User: The target is a MafI family immunity protein from Pseudomonas.

Target sequence: MSRDDVFVEKSLTALLEELESQPEMAIFFASDILGYEDTLSNIREWLEDDGEYGLAYEVMVSLLERFDFKISGKSAVRLLEVGLYFGYKTDLESDRDLDWRT

Starting minibinder: MEELLREYEERLSNAKSVEEKIEVMRELVEEFRKLVEKGEFDARGEDGGVKIIIRMLRQLNRAIA

Computed backbone of the complex, before any changes:
């Protein structure tokens, strides 16, 4: 429950809300094992209940890669910031005591 | 707008280390945020831009792995 986890959760939740606002995209999920609603519902549970931010991020990136969702410029920036945060976290784990984030 | 993103994608591909890739992505975030704040980026019309962003995130993730 770090401050960085709050930033990631809020950013991914805002992006999820944009995906949820596009139910017309559900027709493109017809060949998928999970439908549009079930897929997004799983992501919400990961974010809100399970603290699985990495999983939520990866699945949302996969959705944006596979489907032509529209997202705002703000959500695009949020996605980039989250991706960069995960890159920093991996790169900085050996330097955890040098904490510019806290 | 897509032209800007493709220029960053090329820089990312040419970066040889994880540190260099992170720096390229940091510069992108700063520039993109400025454009969004100024209203010069039309988010609704930038489908091609999203795909370029996804490709760059995939490059970063692979470099970290």
């Amino acid at each position: 429950m770090s401050r960085d986890d709050v930033f990631v959760e809020k950013s991914l939740t805002a992006l999820l809300e944009e995906l949820e606002s596009q139910p017309e995209m559900a027709i493109f999920f017809a060949s998928d094992i999970l439908g549009y609603e079930d897929t997004l519902s799983n992501i919400r549970e990961w974010l809100e209940d399970d603290g699985e931010y990495g999983l939520a991020y990866e699945v949302m990136v996969s959705l944006l890669e596979r489907f032509d969702f529209k997202i705002s410029g703000k959500s695009a920036v949020r996605l980039l910031e989250v991706g960069l945060y995960f890159g920093y976290k991996t790169d900085l784990e050996s330097d955890r005591d040098l904490d510019w984030r806290t | 707008m897509e032209e800007l993103l493709r220029e960053y994608e090329e820089r990312l591909s040419n970066a040889k280390s994880v540190e260099e890739k992170i720096e390229v992505m940091r510069e992108l975030v700063e520039e993109f945020r400025k454009l969004v704040e100024k209203g010069e980026f039309d988010a609704r019309g930038e489908d091609g831009g999203v795909k370029i962003i996804i490709r760059m995130l995939r490059q970063l993730n692979r470099a970290i792995a």

Advisor: All structures and effects on binding here are predictions, not measurements, and may be mistaken.

User: What do p.Val29Ala, p.Asp47Pro and p.Ile54Val do to the binder?

Advisor: Predicted affinity is about the same. The smaller Ala29 keeps target Leu80 but loses Glu81, and Val54 keeps target Leu64 and Glu65 but loses Val61. Pro47 gives up the salt bridge to target Lys70. Together these losses seem tolerable, and the starting sequence remains the working design.

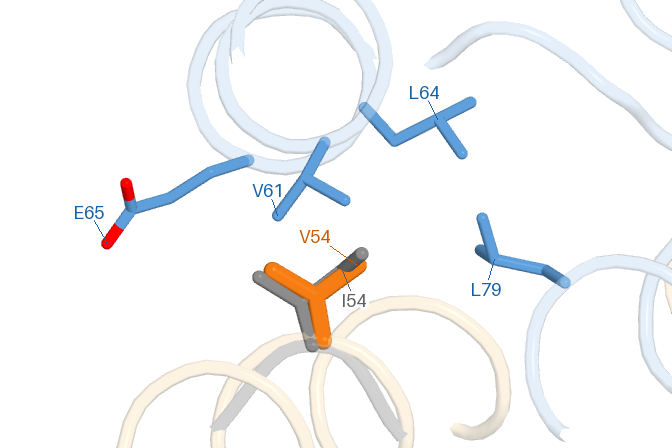
Binder p.Ile54Val, with the old side chain gray and the new one orange, beside target Val61, Leu64, Glu65 and Leu79 in blue. Each close-up shows one of several predicted models, with close polar atoms joined by dashes; a bond that most other predictions lack is treated as absent in the text.

User: What about p.Val36Gln, p.Ile53Phe and p.Arg58Tyr?

Advisor: Predicted affinity is much lower. Originally, Val36 rests against target Gly73 and Lys74, Ile53 meets target Leu80, and Arg58 pairs with target Glu58 and Glu65. The variant cannot be placed reliably on the target, so crowding and lost charge pairing are only possible explanations.

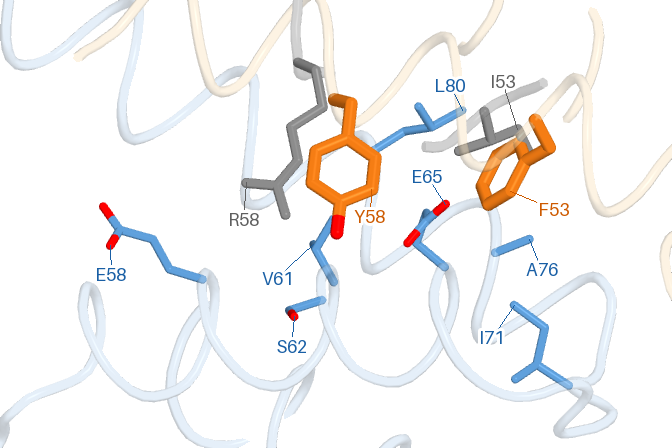
Binder p.Arg58Tyr and p.Ile53Phe, with target Glu58, Glu65, Ala76 and Leu80.

User: And p.Lys51Asn with p.Arg58Tyr?

Advisor: This pair has lower predicted affinity. Lys51 hydrogen-bonds to the target backbone at Leu64, Glu65 and Phe67 and forms a salt bridge with Asp68, whereas the shorter Asn51 only grazes target Leu64. Tyr58 lies against target Val61 without arginine's salt bridges. This acidic patch probably prefers long, positive side chains.

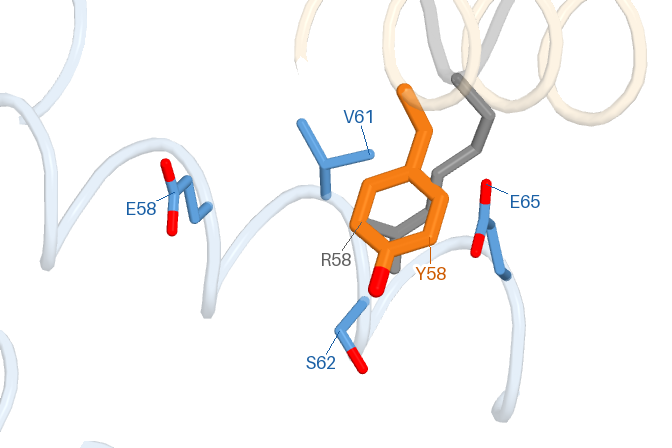
Binder p.Arg58Tyr near target Glu58, Val61, Ser62 and Glu65.

User: How do p.Ile22Val and p.Leu57Lys fare?

Advisor: They lower predicted affinity. Val22 retains target Tyr88 but no longer reaches Asp91. Leu57 sits against target Leu79 and Leu80, while Lys57 meets target Tyr57 and Val61 instead. Giving up that hydrophobic fit may be the cost, though the two substitutions are not separated.

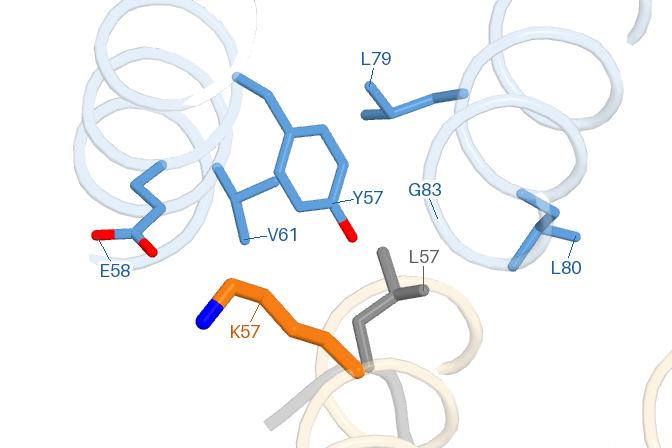
Binder p.Leu57Lys among target Tyr57, Val61, Leu79 and Leu80.

User: What happens with p.Val18His, p.Asp47Met and p.Ile54Leu?

Advisor: Predicted affinity hardly changes. Val18 only skims target Asp91, whereas His18 hydrogen-bonds to the backbone of target Gly87. Met47 trades the salt bridge with target Lys70 for contact with Ile71. Leu54 keeps target Val61 but shifts from Leu64 and Glu65 to Leu79 and Leu80. Gains and losses may cancel, and the working design stays as it is.

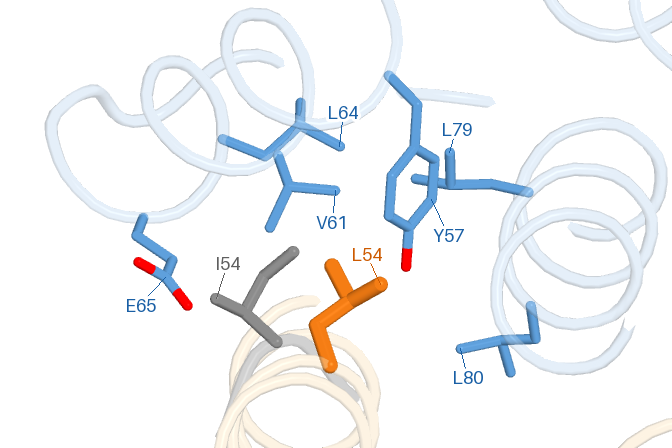
Binder p.Ile54Leu with target Val61, Leu64, Glu65, Leu79 and Leu80.

User: What about p.Asp47Leu and p.Arg58Pro?

Advisor: The result is far lower predicted affinity. The old side chains form salt bridges with target Lys70, Glu58 and Glu65, which neither replacement can make. No dependable bound structure emerges, but proline well inside the binder's third helix could also disrupt its backbone.

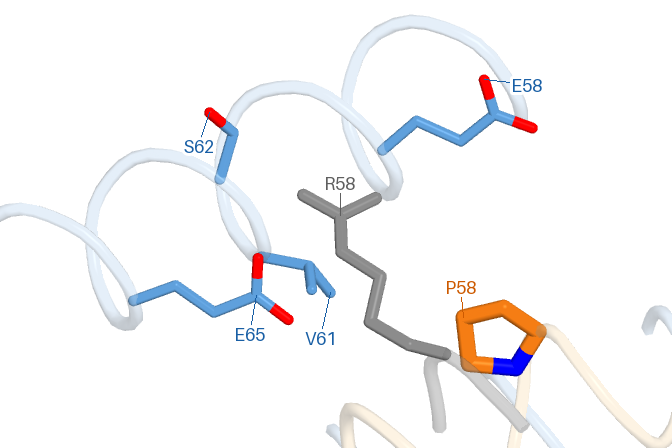
Binder p.Arg58Pro opposite target Glu58, Val61, Ser62 and Glu65.

User: And p.Ile54Asn together with p.Arg58Tyr?

Advisor: Predicted affinity is much lower here too. Asn54 gains a hydrogen bond to the backbone of target Leu64 but loses isoleucine's contact with target Val61. Tyr58 merely brushes target Glu65. The new bond apparently cannot repay the loss of hydrophobic packing and arginine's salt bridges.

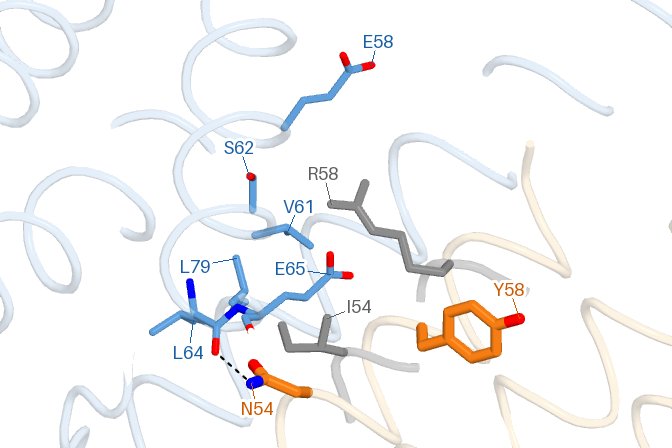
Binder p.Ile54Asn and p.Arg58Tyr beside target Glu58, Val61, Leu64 and Glu65.

User: What comes of p.Arg26Glu, p.Gly45Leu and p.Asn61His?

Advisor: Predicted affinity is higher, and this becomes the working design. Where Gly45 has no stable contact, Leu45 nestles against target Ile71, and their backbones share a hydrogen bond. His61 exchanges asparagine's hydrogen bond to target Glu58 for one to Tyr57, and touches target Gly83. Glu26 preserves the contact with target Leu84 and the hydrogen bond to Tyr88. Anchoring the loop and the third helix may both help, but no substitution can be credited alone.

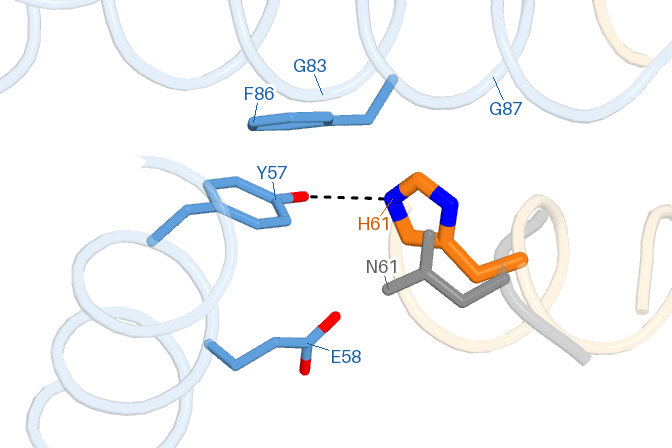
Binder p.Asn61His with target Tyr57, Glu58 and Gly83.

User: How about p.Arg44Phe, p.Leu60Phe and p.Ile64Ser?

Advisor: Predicted affinity is roughly level with the working design, which is kept. Phe60 covers target Gly83, Leu84 and Gly87, a surface leucine scarcely reaches. However, Phe44 loses arginine's contacts, including a salt bridge to target Glu18 and a hydrogen bond to Ser21, and Ser64 lets go of target Gly87, Thr90 and Asp91. The gain plausibly offsets these losses.

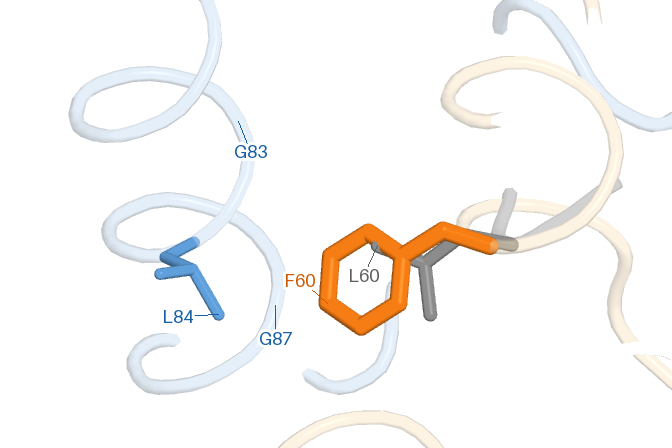
Binder p.Leu60Phe beside target Gly83, Leu84 and Gly87.

User: What if p.Leu60Phe comes with p.Ile22Arg and p.Asp47Pro?

Advisor: That gives higher predicted affinity, and all three enter the working design. Arg22 adds a salt bridge to target Asp91, and Phe60 lies against target Leu84 and Gly87. Pro47 forfeits the salt bridge to target Lys70 but still touches it, and removes a negative charge close to target Asp68. Better charge matching and fuller packing may share the credit.

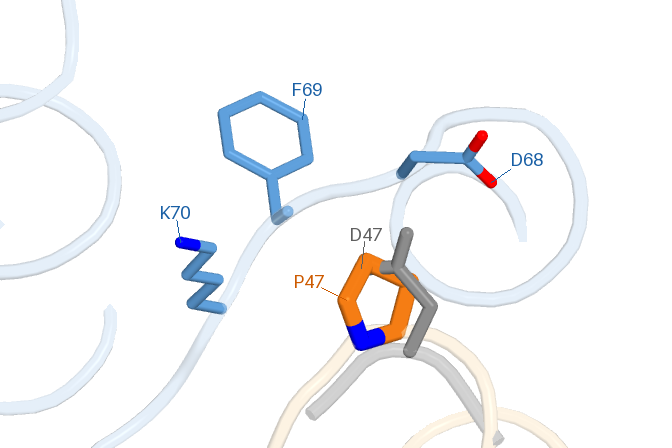
Binder p.Asp47Pro next to target Asp68, Phe69 and Lys70.

User: What do p.Arg33Ile and p.Pro47Val do?

Advisor: They leave predicted affinity lower. Ile33 keeps target Val77 but loses arginine's salt bridge to Glu81. Val47 touches target Asp68 and Lys70 as proline does, yet nearby binder residues lose packing against target Ile71 and a salt bridge to Lys70. Either the missing charge or a shifted loop could be responsible.

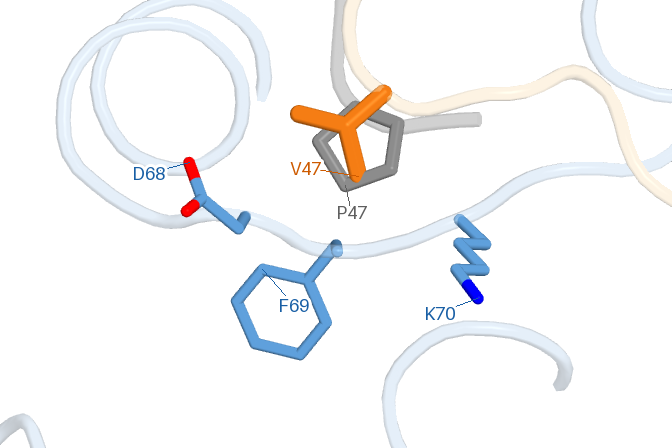
Binder p.Pro47Val next to target Asp68, Phe69 and Lys70.

User: And p.Phe32Trp, p.Leu57His and p.Arg58Met?

Advisor: Predicted affinity is far lower. Trp32 hydrogen-bonds to the backbone of target Gly73 but loses phenylalanine's contact with Leu80. His57 bonds to the backbone of target Leu79, putting a polar ring where leucine meets hydrophobic side chains. Met58 touches target Glu65 but forms no salt bridges. The added hydrogen bonds seem poor compensation.

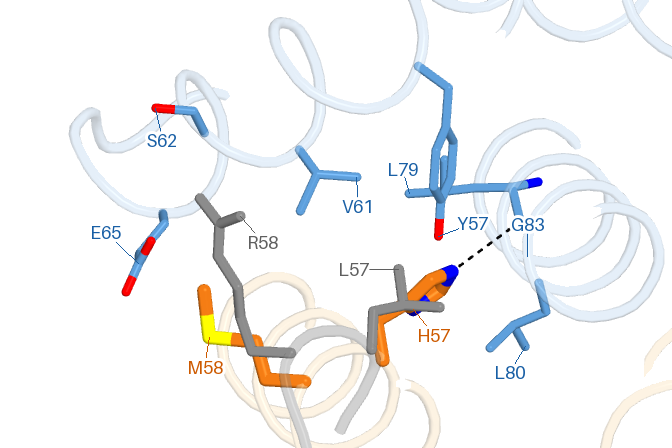
Binder p.Leu57His and p.Arg58Met with target Tyr57, Glu65, Leu79 and Leu80.

User: What about p.Ala43Lys with p.Ile54Val?

Advisor: This variant has higher predicted affinity and becomes the working design. Neither alanine nor lysine at binder position 43 engages the target consistently, and Val54 meets target Val61, Leu64 and Glu65 just as isoleucine does. Binder Arg44 picks up target Ser72, while binder Arg22 loses target Tyr88. These contacts do not explain the improvement.

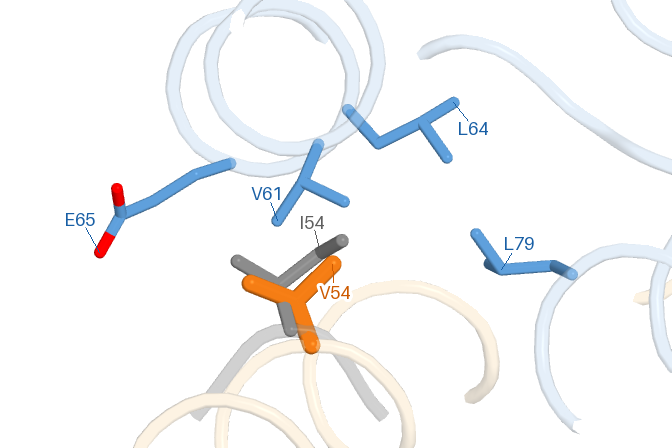
Binder p.Ile54Val among target Val61, Leu64, Glu65 and Leu79.

User: How do p.Glu46Tyr, p.Pro47Gln and p.Ile64Asn compare?

Advisor: Predicted affinity comes out lower. Tyr46 still touches target Lys70 but lacks glutamate's salt bridge, and Gln47 keeps target Asp68 while losing Lys70. Asn64 replaces isoleucine against target Gly87 with a polar group. A looser hold on that lysine is one possible cause.

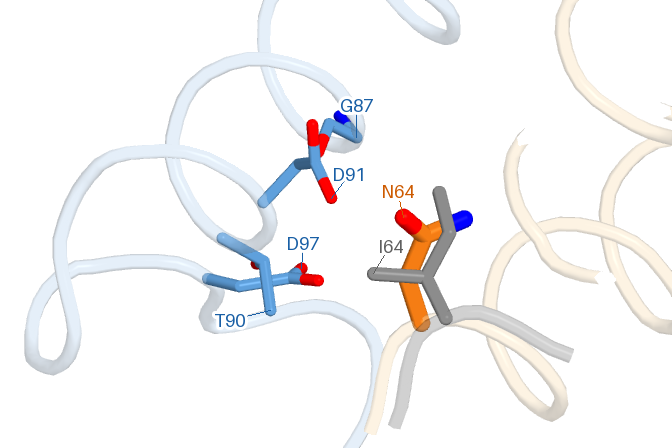
Binder p.Ile64Asn near target Gly87, Thr90 and Asp91.

User: And p.Lys21Met, p.Met25Leu and p.Arg44Phe?

Advisor: These also lower predicted affinity. Binder position 21 stays off the interface, and Leu25 keeps methionine's contact with target Leu84. Phe44 touches target Lys70 and Ile71 but cannot reproduce arginine's bonds to Glu18 and Ser21. That polar network is the likeliest loss, although its effect is not isolated.

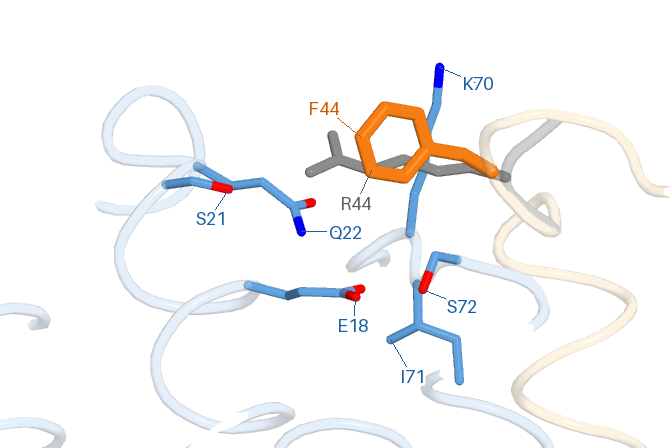
Binder p.Arg44Phe with target Glu18, Ser21, Lys70 and Ile71.

User: What follows from p.Phe32Trp and p.Glu46Ala?

Advisor: Predicted affinity is much lower. Trp32 again leaves target Leu80 for Val77 and the backbone of Gly73. Ala46 loses the salt bridge to target Lys70, and binder Leu45 no longer packs against target Ile71. The larger ring may fit poorly while the loop loses an anchor.

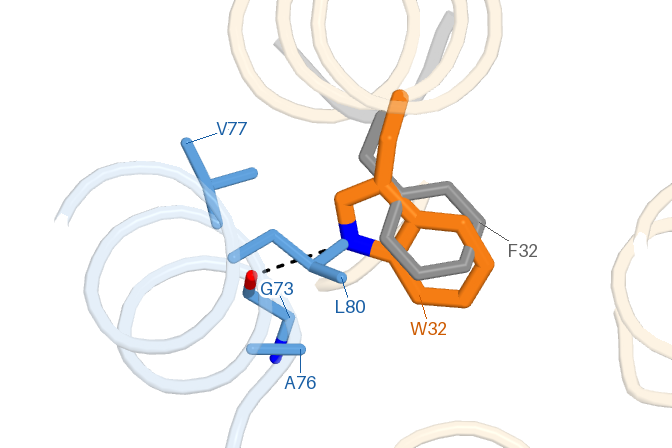
Binder p.Phe32Trp beside target Gly73, Ala76, Val77 and Leu80.

User: What about p.Lys51Ile, p.Phe60Thr and p.Ile64Tyr?

Advisor: Together they give far lower predicted affinity. Ile51 still touches target Glu65, but its side chain can neither bond to the target backbone nor pair with Asp68. Thr60 loses target Leu84 and Gly87. Tyr64 extends beyond target Gly87 to Thr90 and Asp91, apparently too little to compensate.

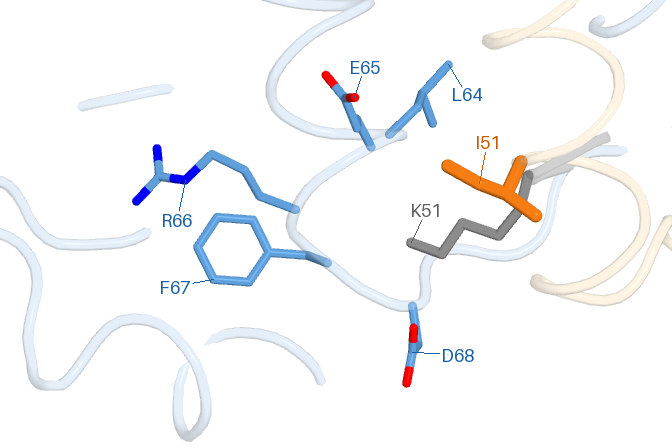
Binder p.Lys51Ile with target Leu64, Glu65, Phe67 and Asp68.

User: And p.Phe41Val, p.Glu46Asp and p.Lys51Met?

Advisor: Again, predicted affinity is much lower. Val41 hardly reaches target Gly73, where phenylalanine rests. Asp46 keeps its charge but loses target Lys70, suggesting that length matters. Met51 has roughly lysine's shape without the amino group that engages the target backbone and Asp68. Any of these losses could contribute.

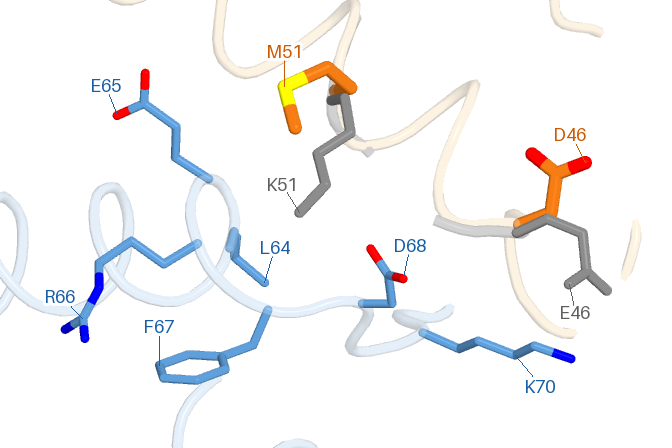
Binder p.Lys51Met and p.Glu46Asp with target Leu64, Glu65, Phe67, Asp68 and Lys70.

User: Which design is best overall?

Advisor: It is the working design carrying p.Ile22Arg, p.Arg26Glu, p.Ala43Lys, p.Gly45Leu, p.Asp47Pro, p.Ile54Val, p.Leu60Phe and p.Asn61His. Its predicted affinity is far higher than the starting design's, and its interface is modelled with confidence.

Final sequence: MEELLREYEERLSNAKSVEEKREVMEELVEEFRKLVEKGEFDKRLEPGGVKIIVRMLRQFHRAIA

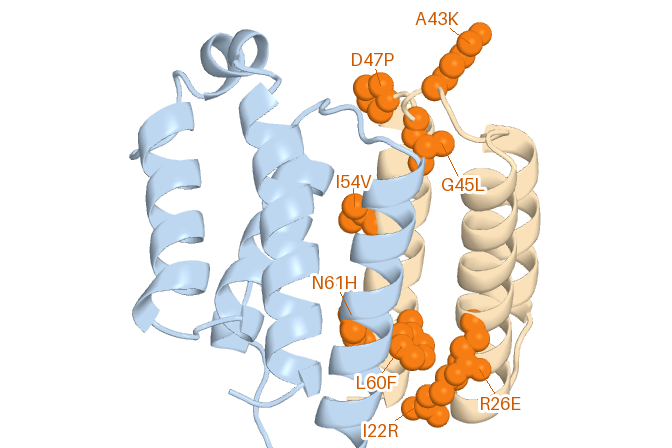
The whole final complex, with the target pale blue, the binder pale orange and side chains that differ from the start as orange spheres.

User: What does this target want from a binder?

Advisor: The predictions favor a hydrophobic center bordered by matched charges, though each position's role is inferred from grouped substitutions. Binder Phe32, Ile53 and Leu57 gather around target Leu80, and Phe60 covers target Leu84 and Gly87. Binder position 54 suits an aliphatic side chain, with valine in the best design.

At the edges, the predictions favor long, positive side chains: Lys51 for target Asp68 and the neighboring backbone, Arg58 for target Glu58 and Glu65, Arg44 for target Glu18, Arg33 for target Glu81, and Arg22 for target Asp91. Binder Leu45, Glu46 and Pro47 hold the target loop around Lys70 and Ile71, while His61 offers target Tyr57 a hydrogen bond.

They argue against removing the charge at binder position 51 or 58, shortening or neutralizing Glu46, enlarging Phe32 to tryptophan, and placing polar side chains at 54 or 57, even where a new hydrogen bond appears.